Designing a nanobody against a Sphingomonadaceae glyoxalase

The surface we are looking at belongs to a glyoxalase from Sphingomonadaceae. The patch covered by our nanobody was built mainly from two helical stretches, where glycines and alanines lay among larger hydrophobic and charged side chains, with a few strand and loop residues at the edges. Every structure and binding effect I describe was computed, and none was measured.

The target sequence: MKLGTVTFFARDVDALAGFYTAALGLSPTVDDPPRYREVGAGGANIGFAAQAAYQTLCLEDEANPTGLRNILTFALPDANGMTDAVLRAVGCGAAVVRSPYSTHFGSMMAVLRDPEGNVFRLNAPLNADRPA

The starting nanobody: QVQLQESGGGLVQAGGSLRLSCAASGSIDGIIFTGWYRQAPGKQRELVAAIRPDGVTAYANSVKGRFTISRDNAANTVYLQMNSLKPEDTAVYYCNVLQRIGALKFKYYWGQGTQVTVSS

Co-folded model of the target and the binder:
Amino acid sequence: MKLGTVTFFARDVDALAGFYTAALGLSPTVDDPPRYREVGAGGANIGFAAQAAYQTLCLEDEANPTGLRNILTFALPDANGMTDAVLRAVGCGAAVVRSPYSTHFGSMMAVLRDPEGNVFRLNAPLNADRPA
Amino acid sequence: QVQLQESGGGLVQAGGSLRLSCAASGSIDGIIFTGWYRQAPGKQRELVAAIRPDGVTAYANSVKGRFTISRDNAANTVYLQMNSLKPEDTAVYYCNVLQRIGALKFKYYWGQGTQVTVSS
């Protein structure tokens, strides 16, 4: 068993998928507008489904979630690129929740919010010779 | 295509100021990001300031409080006001533009670069 896709219910499929393409450099893998778009994220893909997908999946009562239940973490090759990645994401529409900080387990992290309020992290190893 | 014309670089003493300009022309619809990058000799190019079409700005910590990015929409020009310049600000400064050309298609454009030299 392996993870194939993580799917967001997007309010604007094109704008949200476009954010991850522009901000994080993720490449399209499925192009089925206006209902669905998908981008590659290494070992798994990220899907963006239109709001009608709640009905299709029999999840209508879940269409107004509150609070965070999930955070995606994207790996950078090294910490030298962290500032550029954060600034690029903000320039593309993100907000910063937490500026880059060092963790006790040898990484640098930043916490960001996409244009629809989903939270994601950027993570990089502090040693430049260790890919993430 | 977008054409970028940079200007405003030069030689200045430490503590001085310079204002860089990046004028955009051509097919400028769909610009979603404008940034100023710099590259000092022997170093990697780094993003120092960015501005969105809605006016939101972001700065690297090394320039925050000293540099200000702004935009004149009528002139299609983005400015970088650089105050309290230090010798470590010496670099070639590049304007960069990201344009959305399709739903998930984007194109980068780079200026030719303008030299900023800060003497002590």
């Amino acid at each position: 068993m392996k993870l194939g896709t993580v799917t967001f219910f997007a309010r604007d499929v094109d704008a949200l998928a476009g954010f991850y393409t522009a901000a994080l450099g993720l490449s399209p893998t499925v192009d089925d507008p206006p209902r669905y778009r998908e981008v590659g994220a290494g070992g798994a893909n990220i899907g963006f489904a239109a709001q009608a997908a709640y009905q299709t999946l029999c999840l209508e009562d879940e269409a107004n979630p509150t609070g965070l239940r999930n955070i995606l973490t994207f790996a950078l090759p090294d910490a030298n690129g962290m500032t550029d990645a954060v600034l690029r994401a903000v320039g593309c529409g993100a907000a910063v929740v937490r500026s880059p900080y060092s963790t006790h387990f040898g990484s640098m992290m930043a916490v960001l919010r996409d244009p629809e309020g989903n939270v994601f992290r950027l993570n990089a190893p502090l040693n430049a010779d260790r890919p993430a | 295509q977008v054409q970028l014309q940079e200007s405003g670089g030069g030689l200045v003493q430490a503590g001085g100021s310079l204002r860089l300009s990046c004028a955009a022309s051509g097919s400028i619809d769909g610009i979603i990001f404008t940034g100023w990058y710099r590259q000092a000799p022997g170093k990697q190019r780094e993003l120092v300031a960015a501005i969105r079409p809605d006016g939101v700005t972001a700065y690297a910590n090394s320039v925050k409080g000293r540099f200000t990015i702004s935009r004149d929409n009528a002139a299609n020009t983005v400015y970088l006001q650089m105050n309290s310049l230090k010798p470590e600000d010496t670099a070639v400064y590049y304007c960069n533009v990201l344009q959305r050309i399709g739903a998930l298609k984007f194109k980068y454009y780079w200026g030719q670069g303008t030299q900023v030299t800060v003497s002590s």

Numbering runs sequentially along each chain and follows no antibody scheme. A script chose each change and made it in the best design so far, which I will call the parent.

1. Tyr108Arg, placed in the parent's CDR3, seemed from the prediction to be very unfavorable to binding. The tyrosine had lain against the target's Arg88 and hydrogen-bonded to it, whereas the variant had no reliable bound position. Bringing one positive charge up to another was the likely trouble, and the parent stayed.

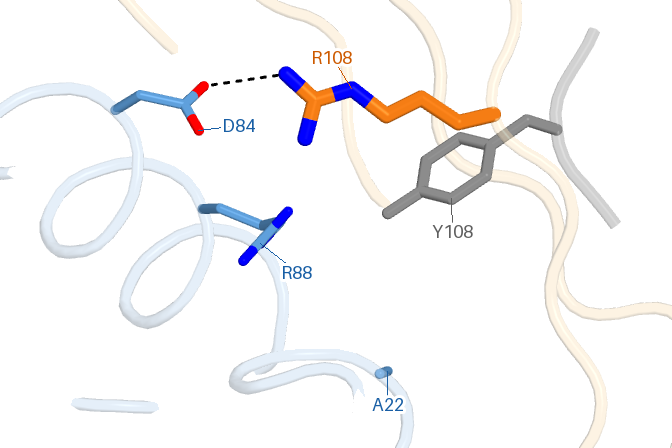
Tyr108Arg is shown with the old side chain in gray, the new one in orange, and the target's Ala22, Asp84 and Arg88 in blue. Here and below, any dashes link polar atoms that lie close in one sampled model; the discussion ignores those that don't recur across predictions.

2. Predicted binding, given Phe106Gln in CDR3, dropped sharply. The ring had covered Gly18, Thr21 and Ala22 on a target helix, and with glutamine the nanobody could not be placed with confidence. Such small residues offer a shallow surface, which probably suited a flat, nonpolar ring better than a flexible amide.

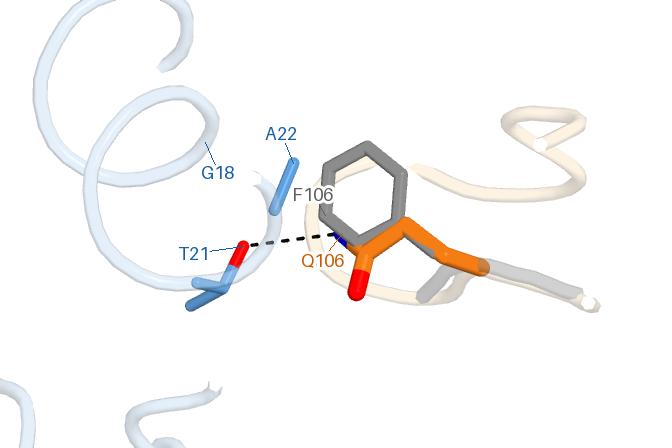
Phe106Gln is shown with the target's Gly18, Thr21 and Ala22.

3. With Ile32Leu installed in CDR1, the nanobody was predicted to be a superior binder. Both side chains only grazed the target's Ala22 and Gly91, so their own contacts did not explain the gain. Next door, however, the binder's Phe33 picked up a contact with the target's Cys92, perhaps because the different branching let the loop settle. This variant became the parent.

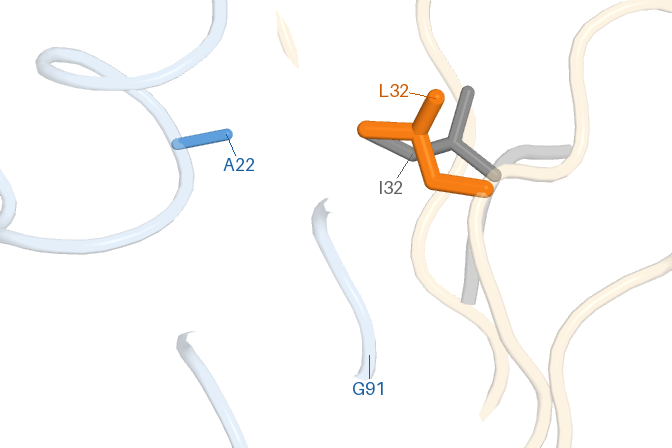
Ile32Leu is shown with the target's Ala22 and Gly91.

4. With Phe106Arg, the nanobody was expected to grip the target far worse. Phenylalanine had rested on the target's Gly18, Thr21 and Ala22, and arginine left no convincing complex. Like glutamine, it put a polar group where the helix apparently favored a hydrophobic one, and it was discarded.

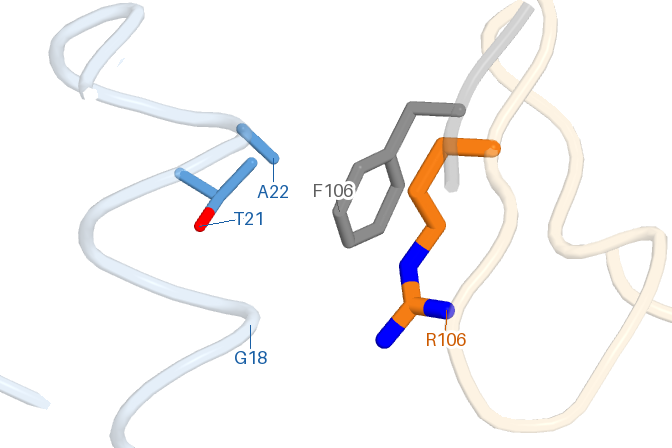
Phe106Arg is overlaid on the parent's pose, with the target's Gly18, Thr21 and Ala22.

5. It seemed that Tyr108Phe, modelled in the parent, was strongly unfavorable to binding. Tyrosine's hydrogen bond to the target's Arg88 was no longer possible, and the binding mode became uncertain. Since only the hydroxyl had been removed, I infer that a polar partner for that arginine mattered.

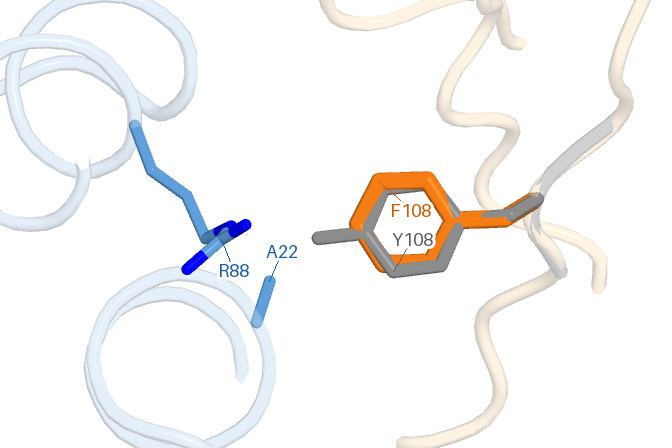
Tyr108Phe is overlaid on the parent's pose, with the target's Ala22 and Arg88.

6. Given Leu104Thr in CDR3, computed binding fell steeply. Leucine had reached across the target's Ala17, Gly18, Pro28 and Arg37, but the variant found no dependable fit. Threonine is shorter and more polar, and probably could not fill that space, so leucine stayed.

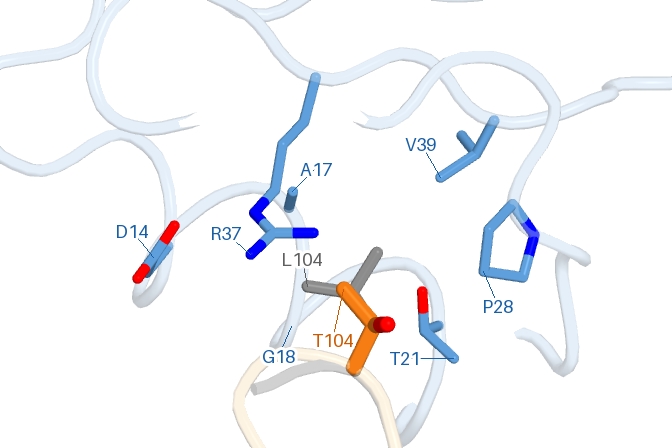
Leu104Thr is overlaid on the parent's pose, with target residues including Ala17, Gly18, Pro28 and Arg37.

7. With Leu98Tyr installed in CDR3, the design emerged from the calculation as a better binder. Leucine had scarcely reached the target's Ala22 and Cys92. Tyrosine pressed against both, and hydrogen-bonded to the target's Arg88 and the backbone of Ala22. Its length and polar tip thus bridged the two helical stretches. That apparently outweighed two losses: the binder's Arg100 gave up its hydrogen bond to the target's Asp14 backbone, and the binder's Leu104 left the target's Gly18. This became the parent, with Leu32 retained.

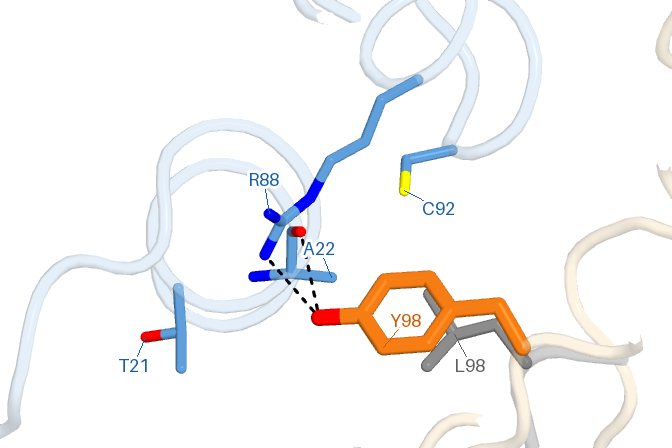
Leu98Tyr is shown with the target's Thr21, Ala22, Arg88 and Cys92.

8. With Val56Trp in CDR2, the modelled grip on the target was much worse. Valine had just brushed the target's Val90, and tryptophan yielded no trustworthy arrangement of the two proteins. The bulky ring may have crowded the interface or disturbed the loop, since a light contact need not mean spare room.

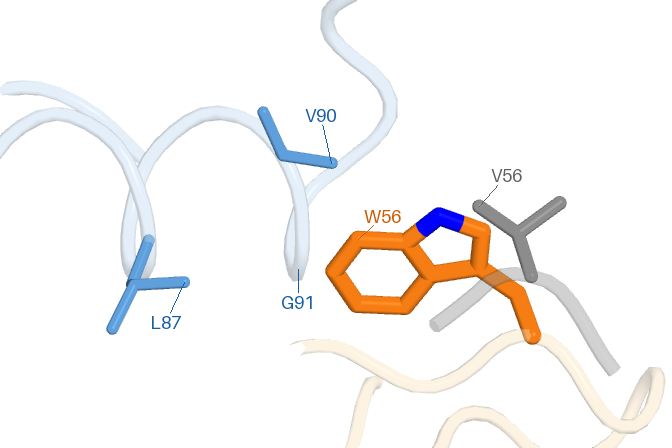
Val56Trp is shown with the target's Leu87, Val90 and Gly91.

9. Ala58Gly, placed in the parent's CDR2, appeared highly unfavorable to predicted binding. Alanine's methyl group had sat against the target's Val90, and without it the nanobody's placement was in doubt. Glycine may have cost both a snug hydrophobic contact and some backbone rigidity.

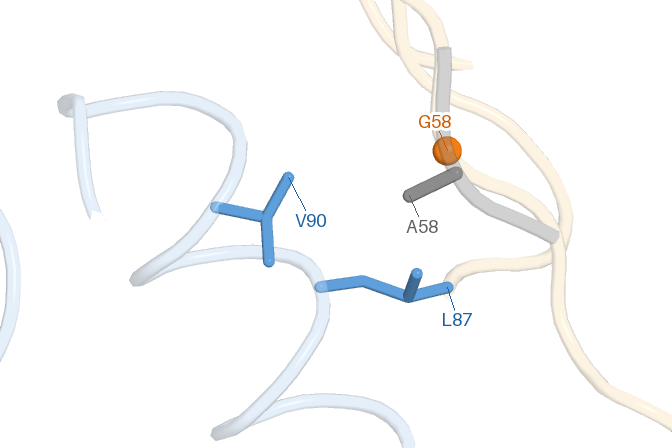
Ala58Gly is shown with the target's Leu87 and Val90.

10. Binding, given Ala103Tyr in CDR3, was predicted to drop a long way. Alanine had made only glancing contact with the target's Arg37. Tyrosine leaned on that arginine and hydrogen-bonded to it, while the binder's Leu104 lost its own contact there. The ring may have displaced a more useful neighbor, though the contacts did not fully explain so large a loss.

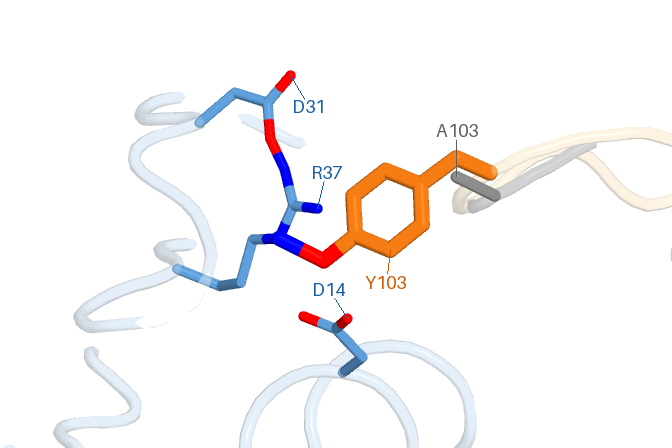
Ala103Tyr is shown with the target's Asp14, Asp31 and Arg37.

11. With Phe33Tyr installed in CDR1, the variant was computed to be a far inferior binder. Phenylalanine had nestled against the target's Arg88, Gly91 and Cys92; tyrosine kept Gly91 and Cys92 but lost Arg88. The added hydroxyl made no hydrogen bond to the target, so it may have shifted the ring with nothing gained in return.

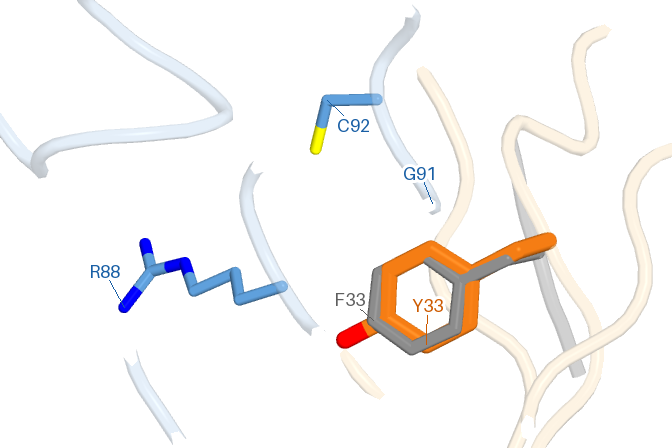
Phe33Tyr is shown with the target's Arg88, Gly91 and Cys92.

12. With Leu104Asp, the nanobody was predicted to hold the target much more weakly. In this parent, leucine had fitted against the target's Ala17, Pro28 and Arg37, and aspartate gave no credible docking despite the nearby positive charge. Together with the threonine result, this suggested that the position needed nonpolar bulk.

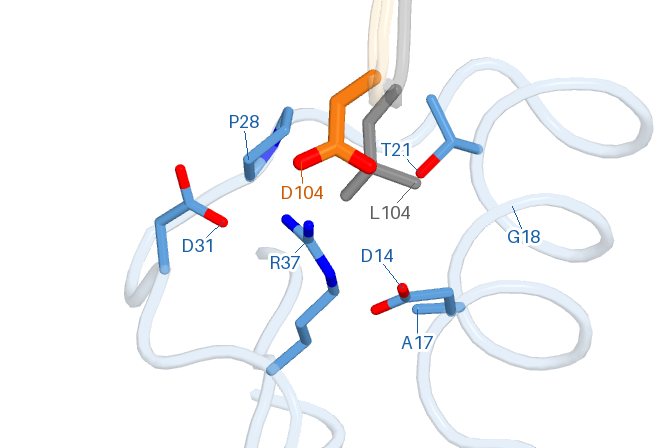
Leu104Asp is overlaid on the parent's pose, with target residues including Ala17, Pro28, Asp31 and Arg37.

13. It seemed from the prediction that Tyr108Asp, placed in the parent, was favorable to binding. By now Tyr108 only skimmed the target's Arg88, whereas aspartate formed a salt bridge with it. The binder's framework joined in, with Tyr37 hydrogen-bonding to that arginine and Leu47 resting against it, although the binder's Tyr98 lost its hydrogen bond there. A carboxylate plausibly supplied the partner that neither arginine nor phenylalanine could, with an opposite charge as well. This variant became the parent, keeping Leu32 and Tyr98.

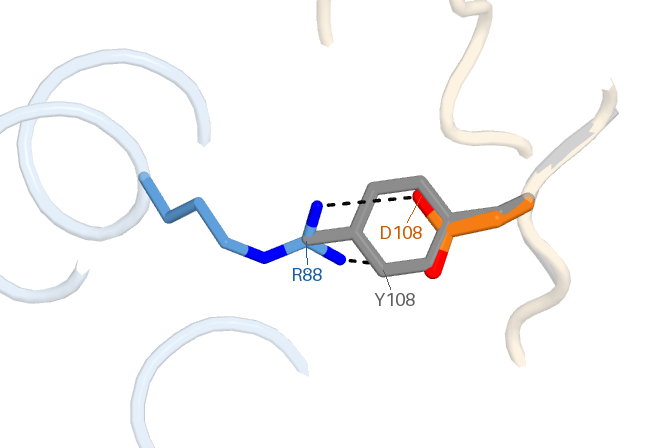
Tyr108Asp is shown with the target's Arg88.

14. Given Arg52Lys in CDR2, expected binding declined greatly. Arginine had hydrogen-bonded to the backbone of the target's Val90 and stretched over Gly91 and Gly93. Lysine kept the charge but produced no well-defined complex, which suggested that arginine's reach and flat, hydrogen-bonding head were what counted.

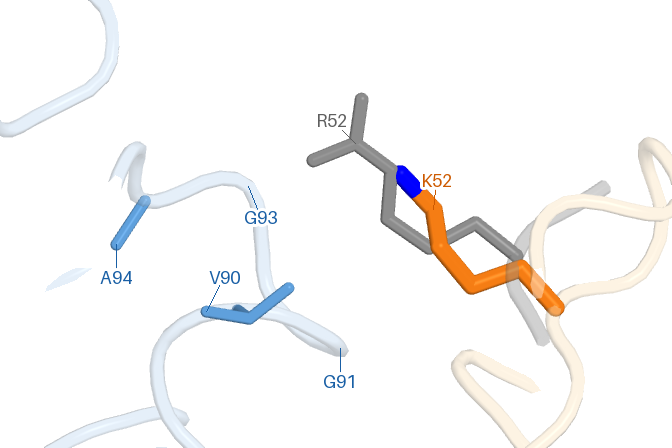
Arg52Lys is shown with the target's Val90, Gly91, Gly93 and Ala94.

15. With Arg52His installed, the design was modelled as a much poorer binder. Histidine lacked arginine's hydrogen bond to the target's Val90 and hardly met Gly91 and Gly93, while the binder's Leu47 came away from the target's Arg88. Although flat, histidine was probably too short, and arginine stayed.

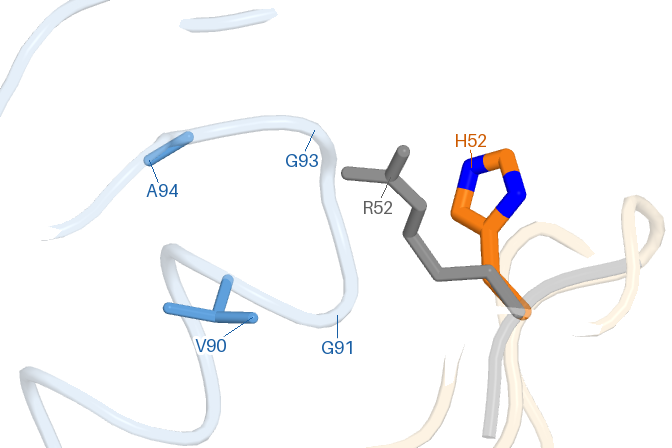
Arg52His is shown with the target's Val90, Gly91, Gly93 and Ala94.

16. With Phe106Ile, the predicted grip was far weaker. The ring's contacts with the target's Gly18, Thr21 and Ala22 gave way to an uncertain placement, as they had with glutamine and arginine. Hydrophobicity alone was apparently insufficient, and the broad aromatic face probably mattered too.

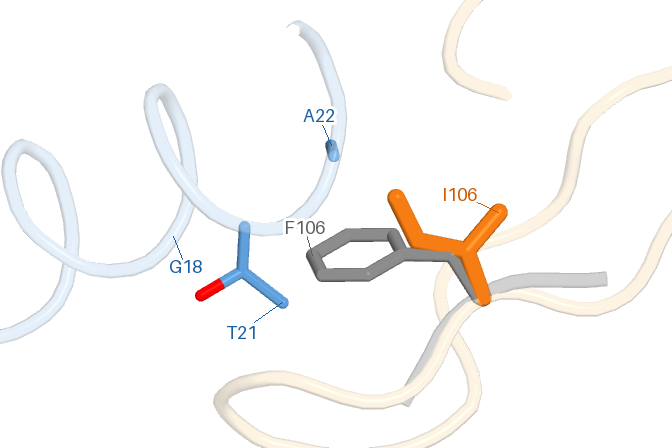
Phe106Ile is overlaid on the parent's pose, with the target's Gly18, Thr21 and Ala22.

The best design overall was therefore variant 13, carrying Ile32Leu, Leu98Tyr and Tyr108Asp. It was predicted to bind far better than the starting nanobody, and its interface was modelled with confidence.

Its sequence: QVQLQESGGGLVQAGGSLRLSCAASGSIDGILFTGWYRQAPGKQRELVAAIRPDGVTAYANSVKGRFTISRDNAANTVYLQMNSLKPEDTAVYYCNVYQRIGALKFKDYWGQGTQVTVSS

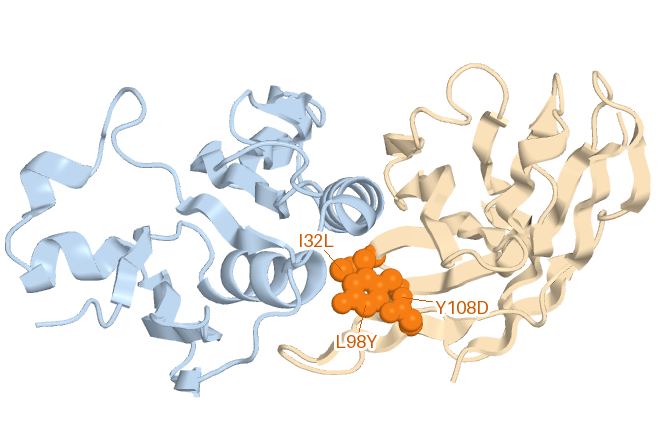
The whole final complex is shown with the target in pale blue, the binder in pale orange, and the changed side chains Leu32, Tyr98 and Asp108 as orange spheres.

So what did this target want from a binder? The predictions favored surrounding its Arg88, with an aspartate at binder position 108 supported by framework Tyr37 and Leu47, the latter also meeting the target's Asp84 and Leu87. They favored a tyrosine at 98 to span the two helical stretches, and leucine over isoleucine at 32. Over the target's small residues they preferred phenylalanines at 33 and 106, and an arginine at 52 that could reach the backbone. A nonpolar leucine at 104 and an alanine at 58 completed the fit.

The changes to avoid, by these predictions, were a positive charge or a purely nonpolar ring at 108, loss of the ring at 106, short polar side chains at 104, lysine or histidine at 52, and glycine at 58. Added bulk had to suit its place: tyrosine helped at 98, but tyrosine at 33 or 103 and tryptophan at 56 were all strongly disfavored.